An arginine on a helix of the target, a tetratricopeptide repeat protein from Xanthomonadales, is the landmark of this site. The starting nanobody meets it with both nonpolar side chains and backbone hydrogen bonds.

Target sequence: MTDIPQGGAAVLAFLRERLAQGDACLRVGNARGAIVWYDSALAAHPRGGEAPELRETCHALWHNKAVAHQQLREFVEAKEAELHAQRLSAR

Starting nanobody: QVQLQESGGGLVQAGGSLRLSCAASGRGVSDLIVGWFRQAPGTEREFVAAIIWSSGSPYYADSVKGRFTISIDKAKNTVYLQMNSLKPEDTAVYYCAAVTVGSRNLDFEYWGQGTQVTVSS

The predicted pose of the binder on its target:
């Protein structure tokens, strides 16, 4: 985490652990569990932060949440999550 | 960029035990989710177990819960699958696989060559 100010390192660790848990859930067929993990991160840090690693991690959280909703055929929720991811990419 | 090497397969009698190893090397190993899959002839590859490298959090298919244990030795960059109470239906080629946390690809990205496990009755 060499690119992040010291206060941001704790935020990155928080986000990445929840991303990892959601990513594992998603790949074992537990899309609802994945969303719970992604939301626990996004509720606290919906945009991640200023540093590129924080922004990239938050992008992954939103994108993979959209994928989880797609698996559940929750297409409105998937589109909303993807719009959040796109806003992080627009820069 | 990640390479996976399985070992530990072999022939074992029903009720017996076997431990599979998956040695990981390359860049970004600490950011992986590592899993085991198996495939018997004429079947599709099926998920067995997975572990998050960083936290050690494990995941299991229902068919192996209580019999198989996945674990990690971070010092050796190796993931283990301890298989107990083996049954003939566990006979398969077992593959180690990995994906980077945050990957947008739903599939596992890196695969080992496979190791044969044969359970005789």
């Amino acid at each position: 985490m060499t690119d992040i100010p010291q206060g941001g390192a704790a935020v990155l660790a928080f986000l990445r652990e929840r991303l990892a848990q959601g990513d594992a859930c998603l790949r074992v067929g537990n899309a609802r569990g994945a969303i719970v993990w992604y939301d626990s991160a996004l509720a606290a840090h919906p945009r991640g932060g200023e540093a590129p690693e924080l922004r990239e991690t938050c992008h992954a959280l939103w994108h993979n949440k959209a994928v989880a909703h797609q698996q559940l055929r929750e297409f409105v929720e998937a589109k909303e999550a993807e719009l959040h991811a796109q806003r992080l990419s627009a820069r | 960029q990640v390479q996976l090497q399985e070992s530990g397969g072999g022939l074992v009698q029903a009720g017996g035990s076997l431990r599979l190893s998956c040695a990981a090397s390359g860049r970004g190993v600490s950011d992986l989710i590592v899993g085991w899959f198996r495939q018997a002839p004429g079947t599709e590859r099926e998920f067995v177990a997975a572990i998050i490298w960083s936290s050690g959090s494990p995941y299991y298919a229902d068919s192996v819960k209580g019999r198989f244990t996945i674990s990690i030795d971070k010092a050796k960059n190796t993931v283990y699958l301890q298989m107990n109470s083996l049954k003939p239906e566990d006979t398969a080629v077992y593959y180690c696989a990995a994906v980077t946390v945050g990957s947008r690809n739903l599939d596992f990205e890196y695969w080992g060559q496979g190791t044969q496990v044969t359970v005789s009755s």

All structures and outcomes here are computed, and none is measured in an assay. Numbering runs sequentially along each chain and follows no antibody scheme.

That arginine, Arg27, faces the binder's CDR3. On the same stretch of the target, CDR1 reaches Arg16, Asp23 and Ala24, while CDR2 covers a strip from Glu17 to Val28. Every substitution is made in the binder, starting from the best design so far, called the incumbent.

## Ser103 to Asn

Gain, loss or no change from Ser103 to Asn? A large predicted loss. Ser103 hydrogen-bonds through its backbone to the target's Arg27 and Asn64, whereas the variant cannot be placed reliably. Asparagine has the same backbone groups, so its side chain may disturb the loop that presents them.

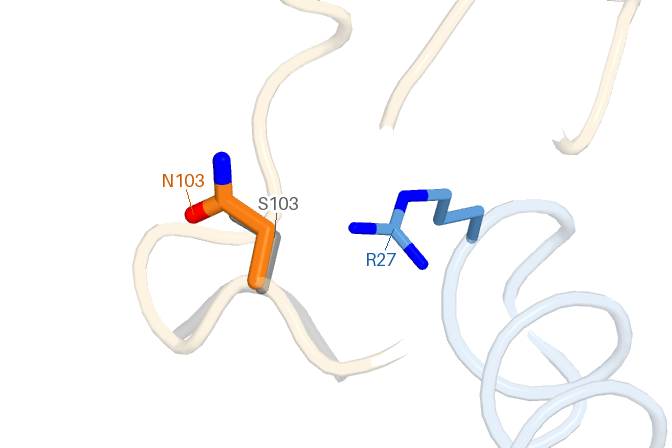
Ser103 to Asn beside the target's Arg27, with the old side chain gray, the new one orange and target residues blue. Here and below, any dashes link polar atoms that lie close in one sampled model; the discussion ignores those that don't recur across predictions.

## Val101 to Phe

How does Val101 to Phe alter the interaction with the target? The modelled interaction is greatly diminished. Valine rests against the target's Leu19 and Ala20, but with phenylalanine no convincing complex forms. Both are hydrophobic, which suggests that the ring's size or shape is the difficulty.

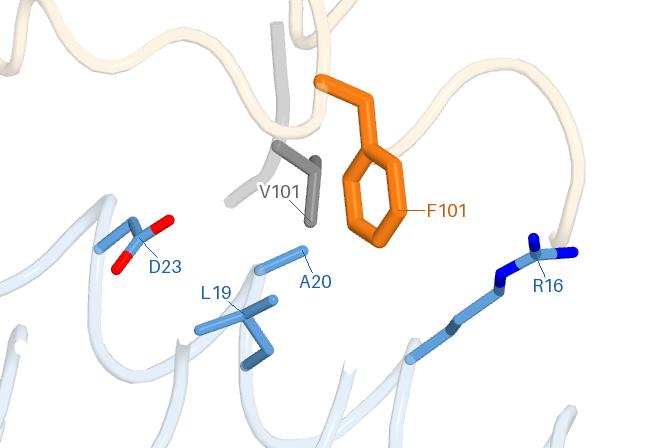
Val101 to Phe with the target's Arg16, Leu19, Ala20 and Asp23.

## Positions 59 and 102

Is a variant with Tyr59 to Val and Gly102 to Phe expected to keep, gain or lose binding? It is expected to lose a great deal. Tyr59 hydrogen-bonds to the target's Gln21 and covers Ala24 and Val28, while the Gly102 backbone bonds to the target's Asp23. The variant has no dependable placement, and the two effects cannot be separated.

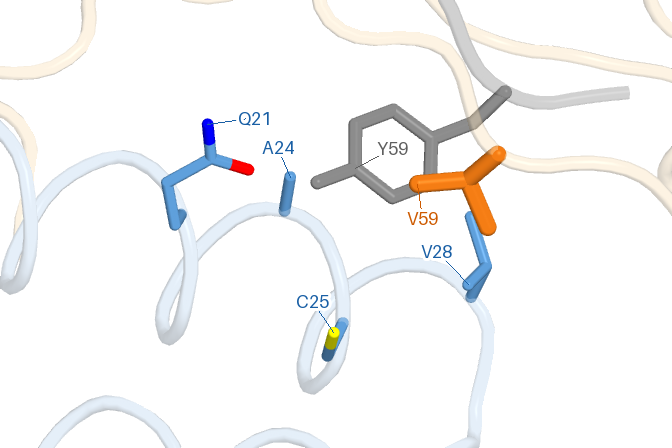
Tyr59 to Val with the target's Gln21, Ala24, Cys25 and Val28.

## Ser103 to Gln

How, does Ser103 to Gln change binding? It severely erodes predicted binding. Serine's backbone bonds to the target's Arg27 and Asn64 give way to an uncertain arrangement. Setting the amide one carbon farther out than in asparagine brings no rescue.

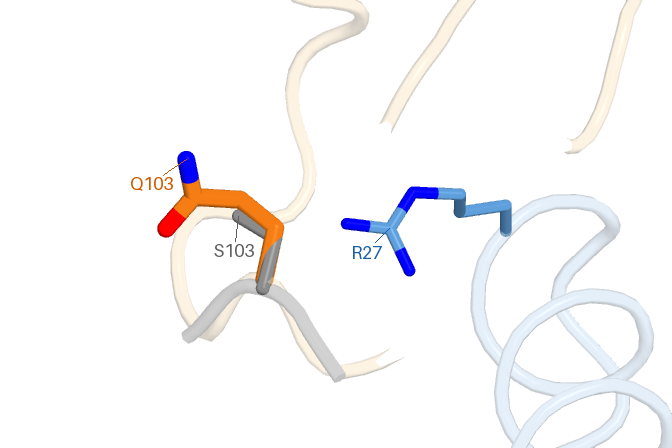
Ser103 to Gln beside the target's Arg27.

## Val101 to Thr

Would the binder bind better or worse after Val101 to Thr? Far worse, the prediction says, and no trustworthy pose emerges. Threonine has nearly valine's shape, with a hydroxyl replacing a methyl. A plausible cost is the burial of that polar group against the target's nonpolar Leu19 and Ala20.

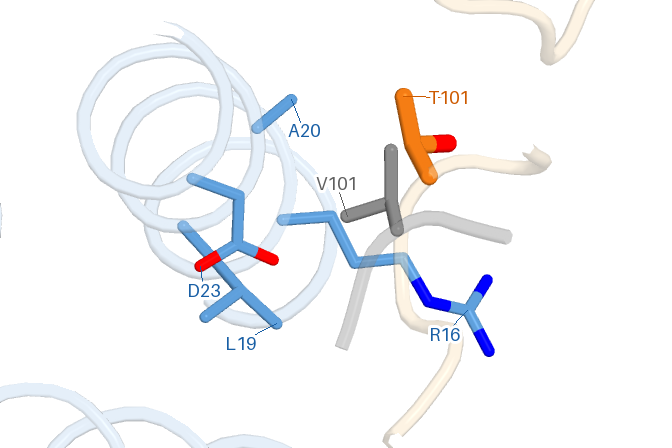
Val101 to Thr with the target's Arg16, Leu19, Ala20 and Asp23.

## Positions 101 and 102

Gain, loss or no change from Val101 to Ile with Gly102 to Met? A large computed loss. The original pair lies against the target's Leu19, Ala20 and Asp23, while the variant's position is unresolved. Both substitutions add bulk, so crowding is possible, though either could be responsible.

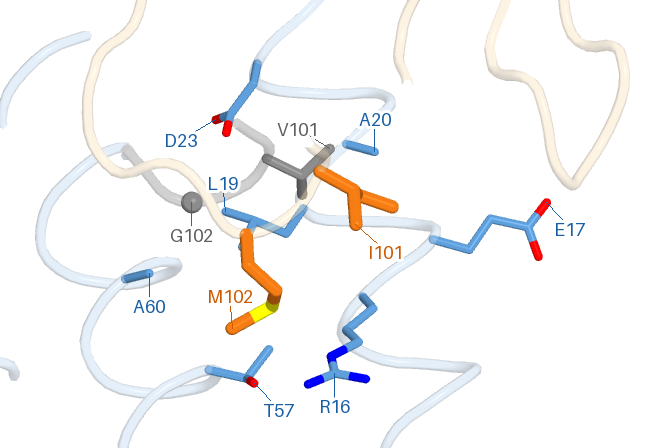
Val101 to Ile and Gly102 to Met amid target residues including Leu19, Ala20, Asp23 and Ala60.

## Ser103 to Asp

What does Ser103 to Asp do to the interaction? The predicted interaction is sharply diminished. An acid might seem a natural partner for the target's Arg27, yet no credible complex appears. Serine bonds to that arginine through its backbone, so fitting the loop probably matters more than matching the charge. The starting design remains the incumbent.

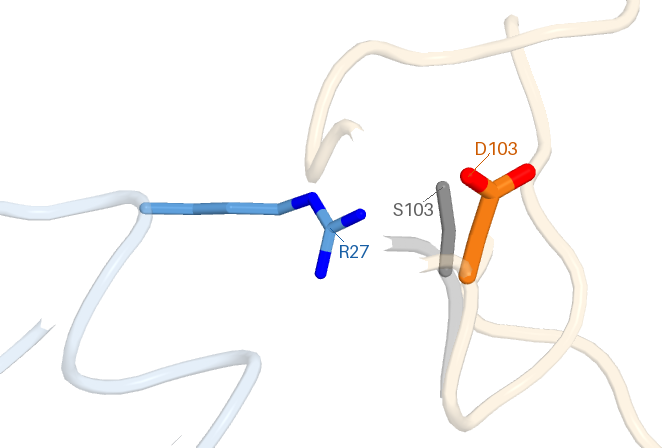
Ser103 to Asp beside the target's Arg27.

## Positions 104 and 108

Should Arg104 to Pro with Phe108 to Trp keep, gain or lose binding? The variant is expected to gain, and becomes the incumbent. Arg104 forms a salt bridge with the target's Glu56, hydrogen-bonds to His59 and touches Ala60 and His63. Proline retains only the His63 contact. Tryptophan, like phenylalanine before it, lies against the target's Arg27.

Elsewhere, the binder's Gly102 gains a backbone bond to the target's Asn64, and Leu106 reaches the target's Gln71 while losing its backbone bond to Arg27. Proline may stiffen the loop, and the broader ring may cover the arginine better, but neither substitution can be credited alone.

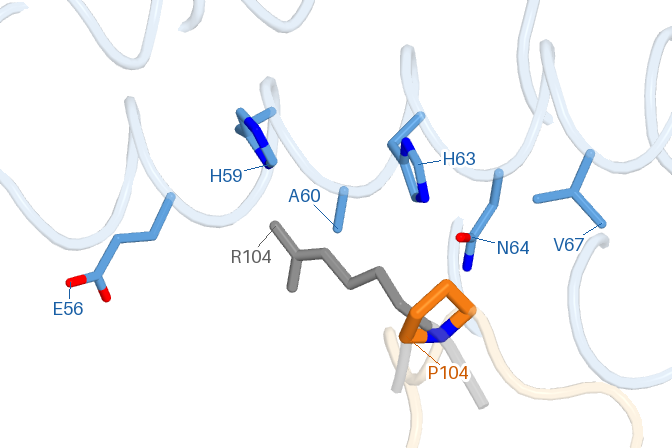
Arg104 to Pro with the target's Glu56, His59, Ala60, His63, Asn64 and Val67.

## Gly102 to Arg

Briefly, how does Gly102 to Arg change binding? It erodes modelled binding. Glycine's backbone bonds to the target's Asp23 and Asn64, but the variant docks differently, with arginine just grazing the target's Phe75 and Val76. The original arrangement may lack room for a long side chain.

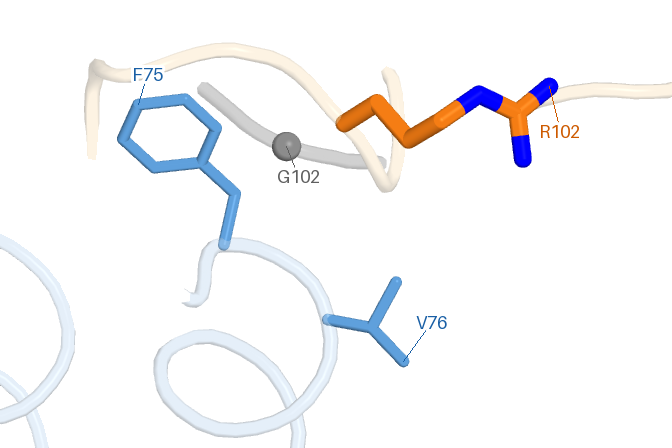
Gly102 to Arg near the target's Phe75 and Val76, with the old binder laid onto the new pose.

## Positions 57 and 102

Would binding be better or worse after Ser57 to Gln with Gly102 to Arg? Neither: it is predicted to be similar, and the incumbent stays. Ser57 hydrogen-bonds to the target's Gln21, whereas glutamine finds no lasting partner. The binder again docks differently, with Arg102 brushing the target's Phe75, Val76 and Lys79 in place of glycine's bonds. These sparse contacts do not explain why the pair holds level.

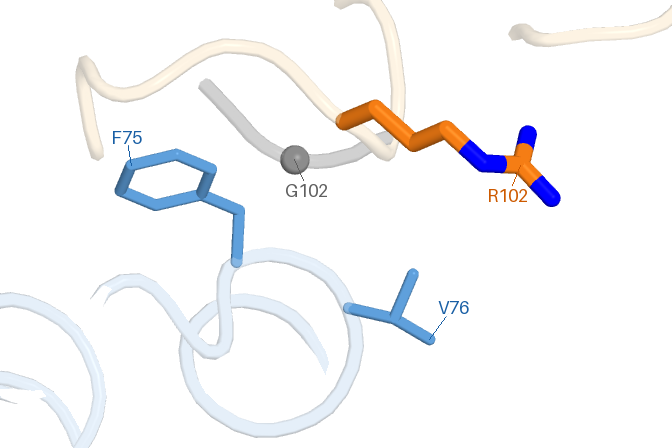
Gly102 to Arg by the target's Phe75 and Val76, with the old binder superposed on the new pose.

## Positions 99 and 102

Gain, loss or no change from Val99 to Ala with Gly102 to Met? A predicted loss. Alanine keeps valine's contact with the target's Arg27, but the binder shifts, and Met102 leans on the target's Arg16 instead of bonding to Asp23 and Asn64.

The binder's Thr100 and Val101 gain backbone bonds to Arg27, and its Leu106 meets Asp23. However, its Asp31 loses a salt bridge to Arg16, and its Ile33 and Ile52 part from the target's Asp23 and Ala20, respectively. Changes in CDR3 thus seem to unsettle the other loops.

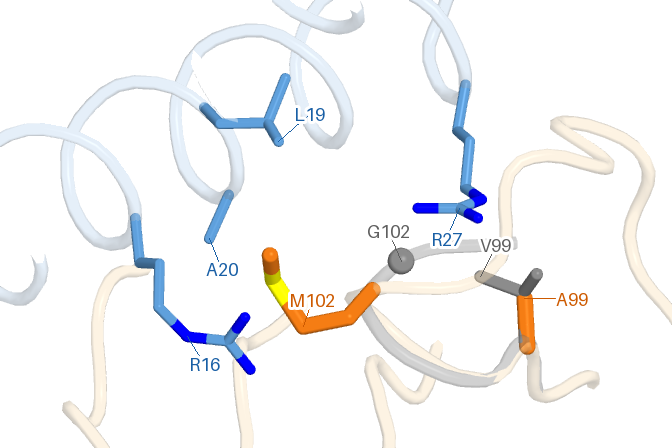
Gly102 to Met and Val99 to Ala with the target's Arg16, Leu19, Ala20 and Arg27, the old binder overlaid on the new pose.

## Thr100 to Arg

How does Thr100 to Arg alter the interaction? The computed interaction is enhanced, and the substitution is carried forward. Threonine has no consistent target contact, and arginine only skims the target's Asp23. Attraction between opposite charges may help, although so light a contact leaves the reason uncertain.

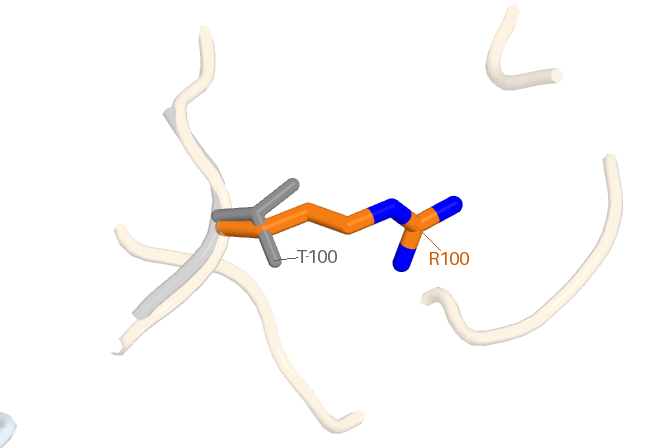
Thr100 to Arg, with no target residue close enough to be drawn.

## Ser55 to His

Is the Ser55 to His variant likely to keep, gain or lose binding? It is predicted to lose binding. Serine hydrogen-bonds to the target's Glu17, while histidine merely rests against it. The binder also loses bonds from Tyr59 to the target's Gln21 backbone and from Gly102 to Asn64. A short hydroxyl appears better placed for this carboxylate than a ring.

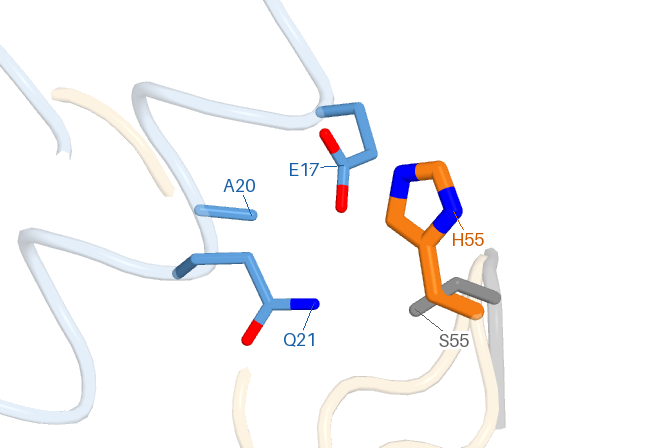
Ser55 to His with the target's Glu17, Ala20 and Gln21.

## Ser103 to Asp beside Pro104

How does Ser103 to Asp change binding in the altered CDR3? It erodes predicted binding drastically. Serine still makes its backbone bonds to the target's Arg27 and Asn64, and aspartate again leaves the docking unresolved. The nearby substitutions seem to make this position no more tolerant.

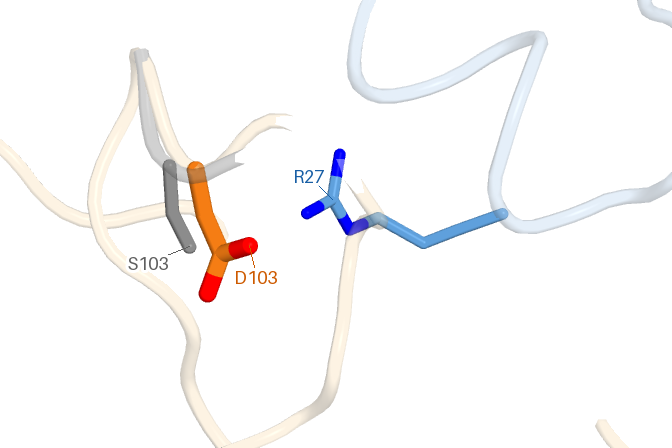
Ser103 to Asp beside the target's Arg27, with the variant laid onto the earlier design's pose.

## Positions 59 and 104

Would the binder do better or worse with Tyr59 to Met and Pro104 to Gln? Worse, as modelled. Methionine keeps contact with the target's Ala24 and Val28 and adds Cys25, but lacks tyrosine's hydrogen bonds to Gln21. Glutamine still meets the target's His63, while the binder's Gly102 and Leu106 let go of Asn64 and Gln71, respectively. The missing hydroxyl, a looser loop or both could account for this.

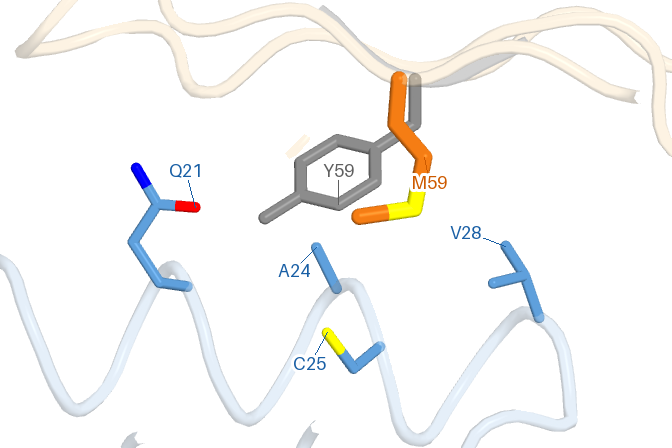
Tyr59 to Met with the target's Gln21, Ala24, Cys25 and Val28.

## Positions 54 and 106

Gain, loss or no change from Ser54 to Tyr with Leu106 to Phe? A large predicted loss. Ser54 only brushes the target's Glu17, whereas Leu106 nestles among the target's Leu26, Val67 and Gln71. Neither new ring holds a stable contact. The binder shifts, losing the bonds from Tyr59 to the Gln21 backbone and from Gly102 to Asn64, along with Pro104's contact with His63. Either ring may be too bulky.

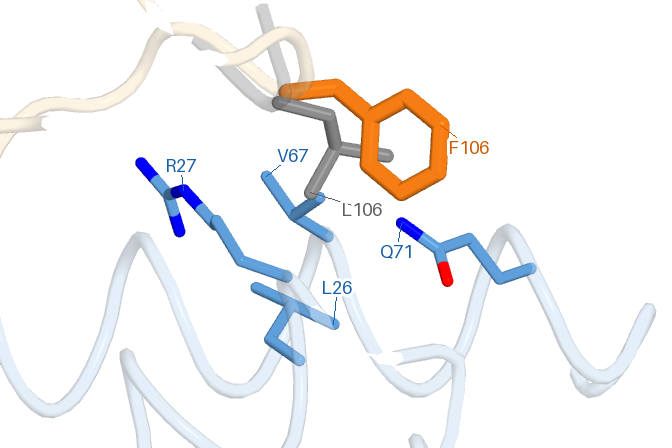
Leu106 to Phe with the target's Leu26, Arg27, Val67 and Gln71.

## Asn105 to Thr

How does Asn105 to Thr affect the interaction? It leaves the predicted interaction essentially unaltered and is not adopted. Both residues bond to the target's Arg27 through the backbone, which may explain the tolerance. Backbone bonds from the binder's Gly102 to Asn64 and from its Ser103 to Arg27 disappear without evident cost.

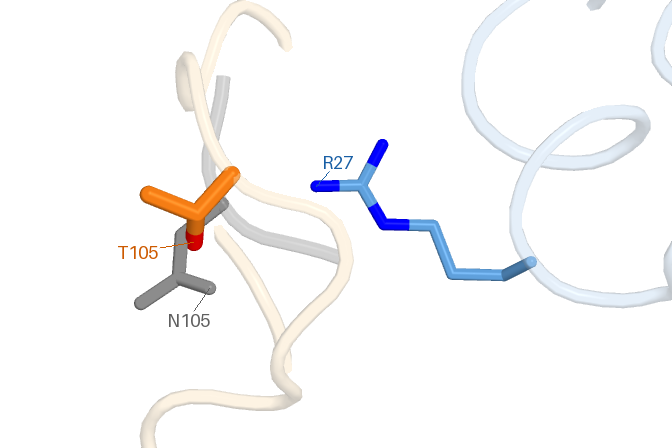
Asn105 to Thr beside the target's Arg27.

## Positions 101 and 106

Is Val101 to Thr with Leu106 to Ile expected to keep, gain or lose binding? A loss is expected. Here threonine preserves valine's contacts with the target's Leu19 and Ala20, so it can fit. Isoleucine only grazes the target's Leu26, Arg27 and Gln71, giving up leucine's closer packing, and the binder's Gly102 and Pro104 release Asn64 and His63, respectively. Polarity at 101 and altered branching at 106 may both contribute.

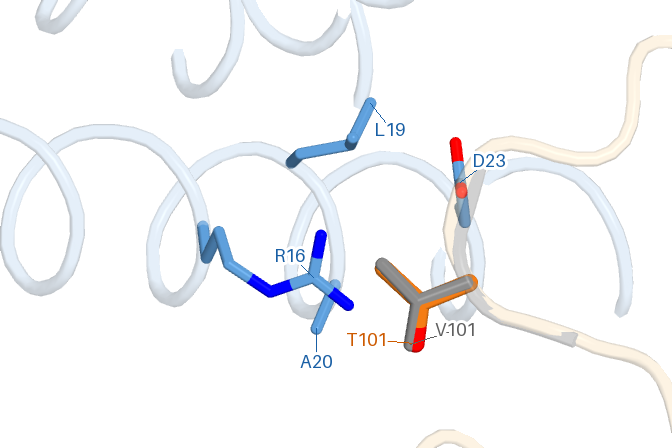
Val101 to Thr facing the target's Arg16, Leu19, Ala20 and Asp23.

## What the target asks of a binder

The best design carries Thr100 to Arg, Arg104 to Pro and Phe108 to Trp. It is predicted to bind far better than the start, with a confidently modelled interface.

Final nanobody: QVQLQESGGGLVQAGGSLRLSCAASGRGVSDLIVGWFRQAPGTEREFVAAIIWSSGSPYYADSVKGRFTISIDKAKNTVYLQMNSLKPEDTAVYYCAAVRVGSPNLDWEYWGQGTQVTVSS

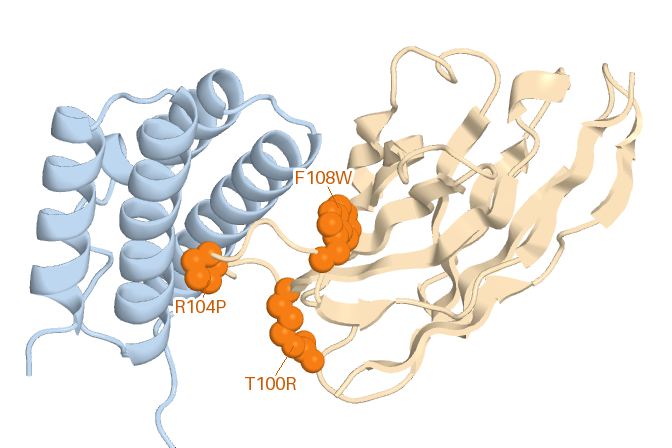
The final complex, with the target pale blue, the binder pale orange and the side chains that differ from the start as orange spheres.

The predictions favor a CDR3 that surrounds the target's Arg27, with Val99 and an aromatic ring at 108 against it and backbone bonds from positions 103 and 105. The loop fares best with compact, nonpolar valine at 101, glycine at 102, small serine at 103, and leucine at 106 for the target's Leu26, Val67 and Gln71. Arginine is favored at 100, and Pro104 and Trp108 are favored as a pair. Position 105 accepts asparagine or threonine.

Outside CDR3, the favored design pairs Asp31 with the target's Arg16 and offers hydroxyls from Ser55, Ser57 and Tyr59 to the target's Glu17 and Gln21. Its Ile33, Phe47 and Ile52, never varied here, supply nonpolar cover along the helix.

The predictions argue against added bulk at binder positions 101 to 103, polarity at 101, an acid at 103 and histidine at 55. Replacing Tyr59 or Leu106 also looks unfavorable, although that evidence comes only from paired substitutions.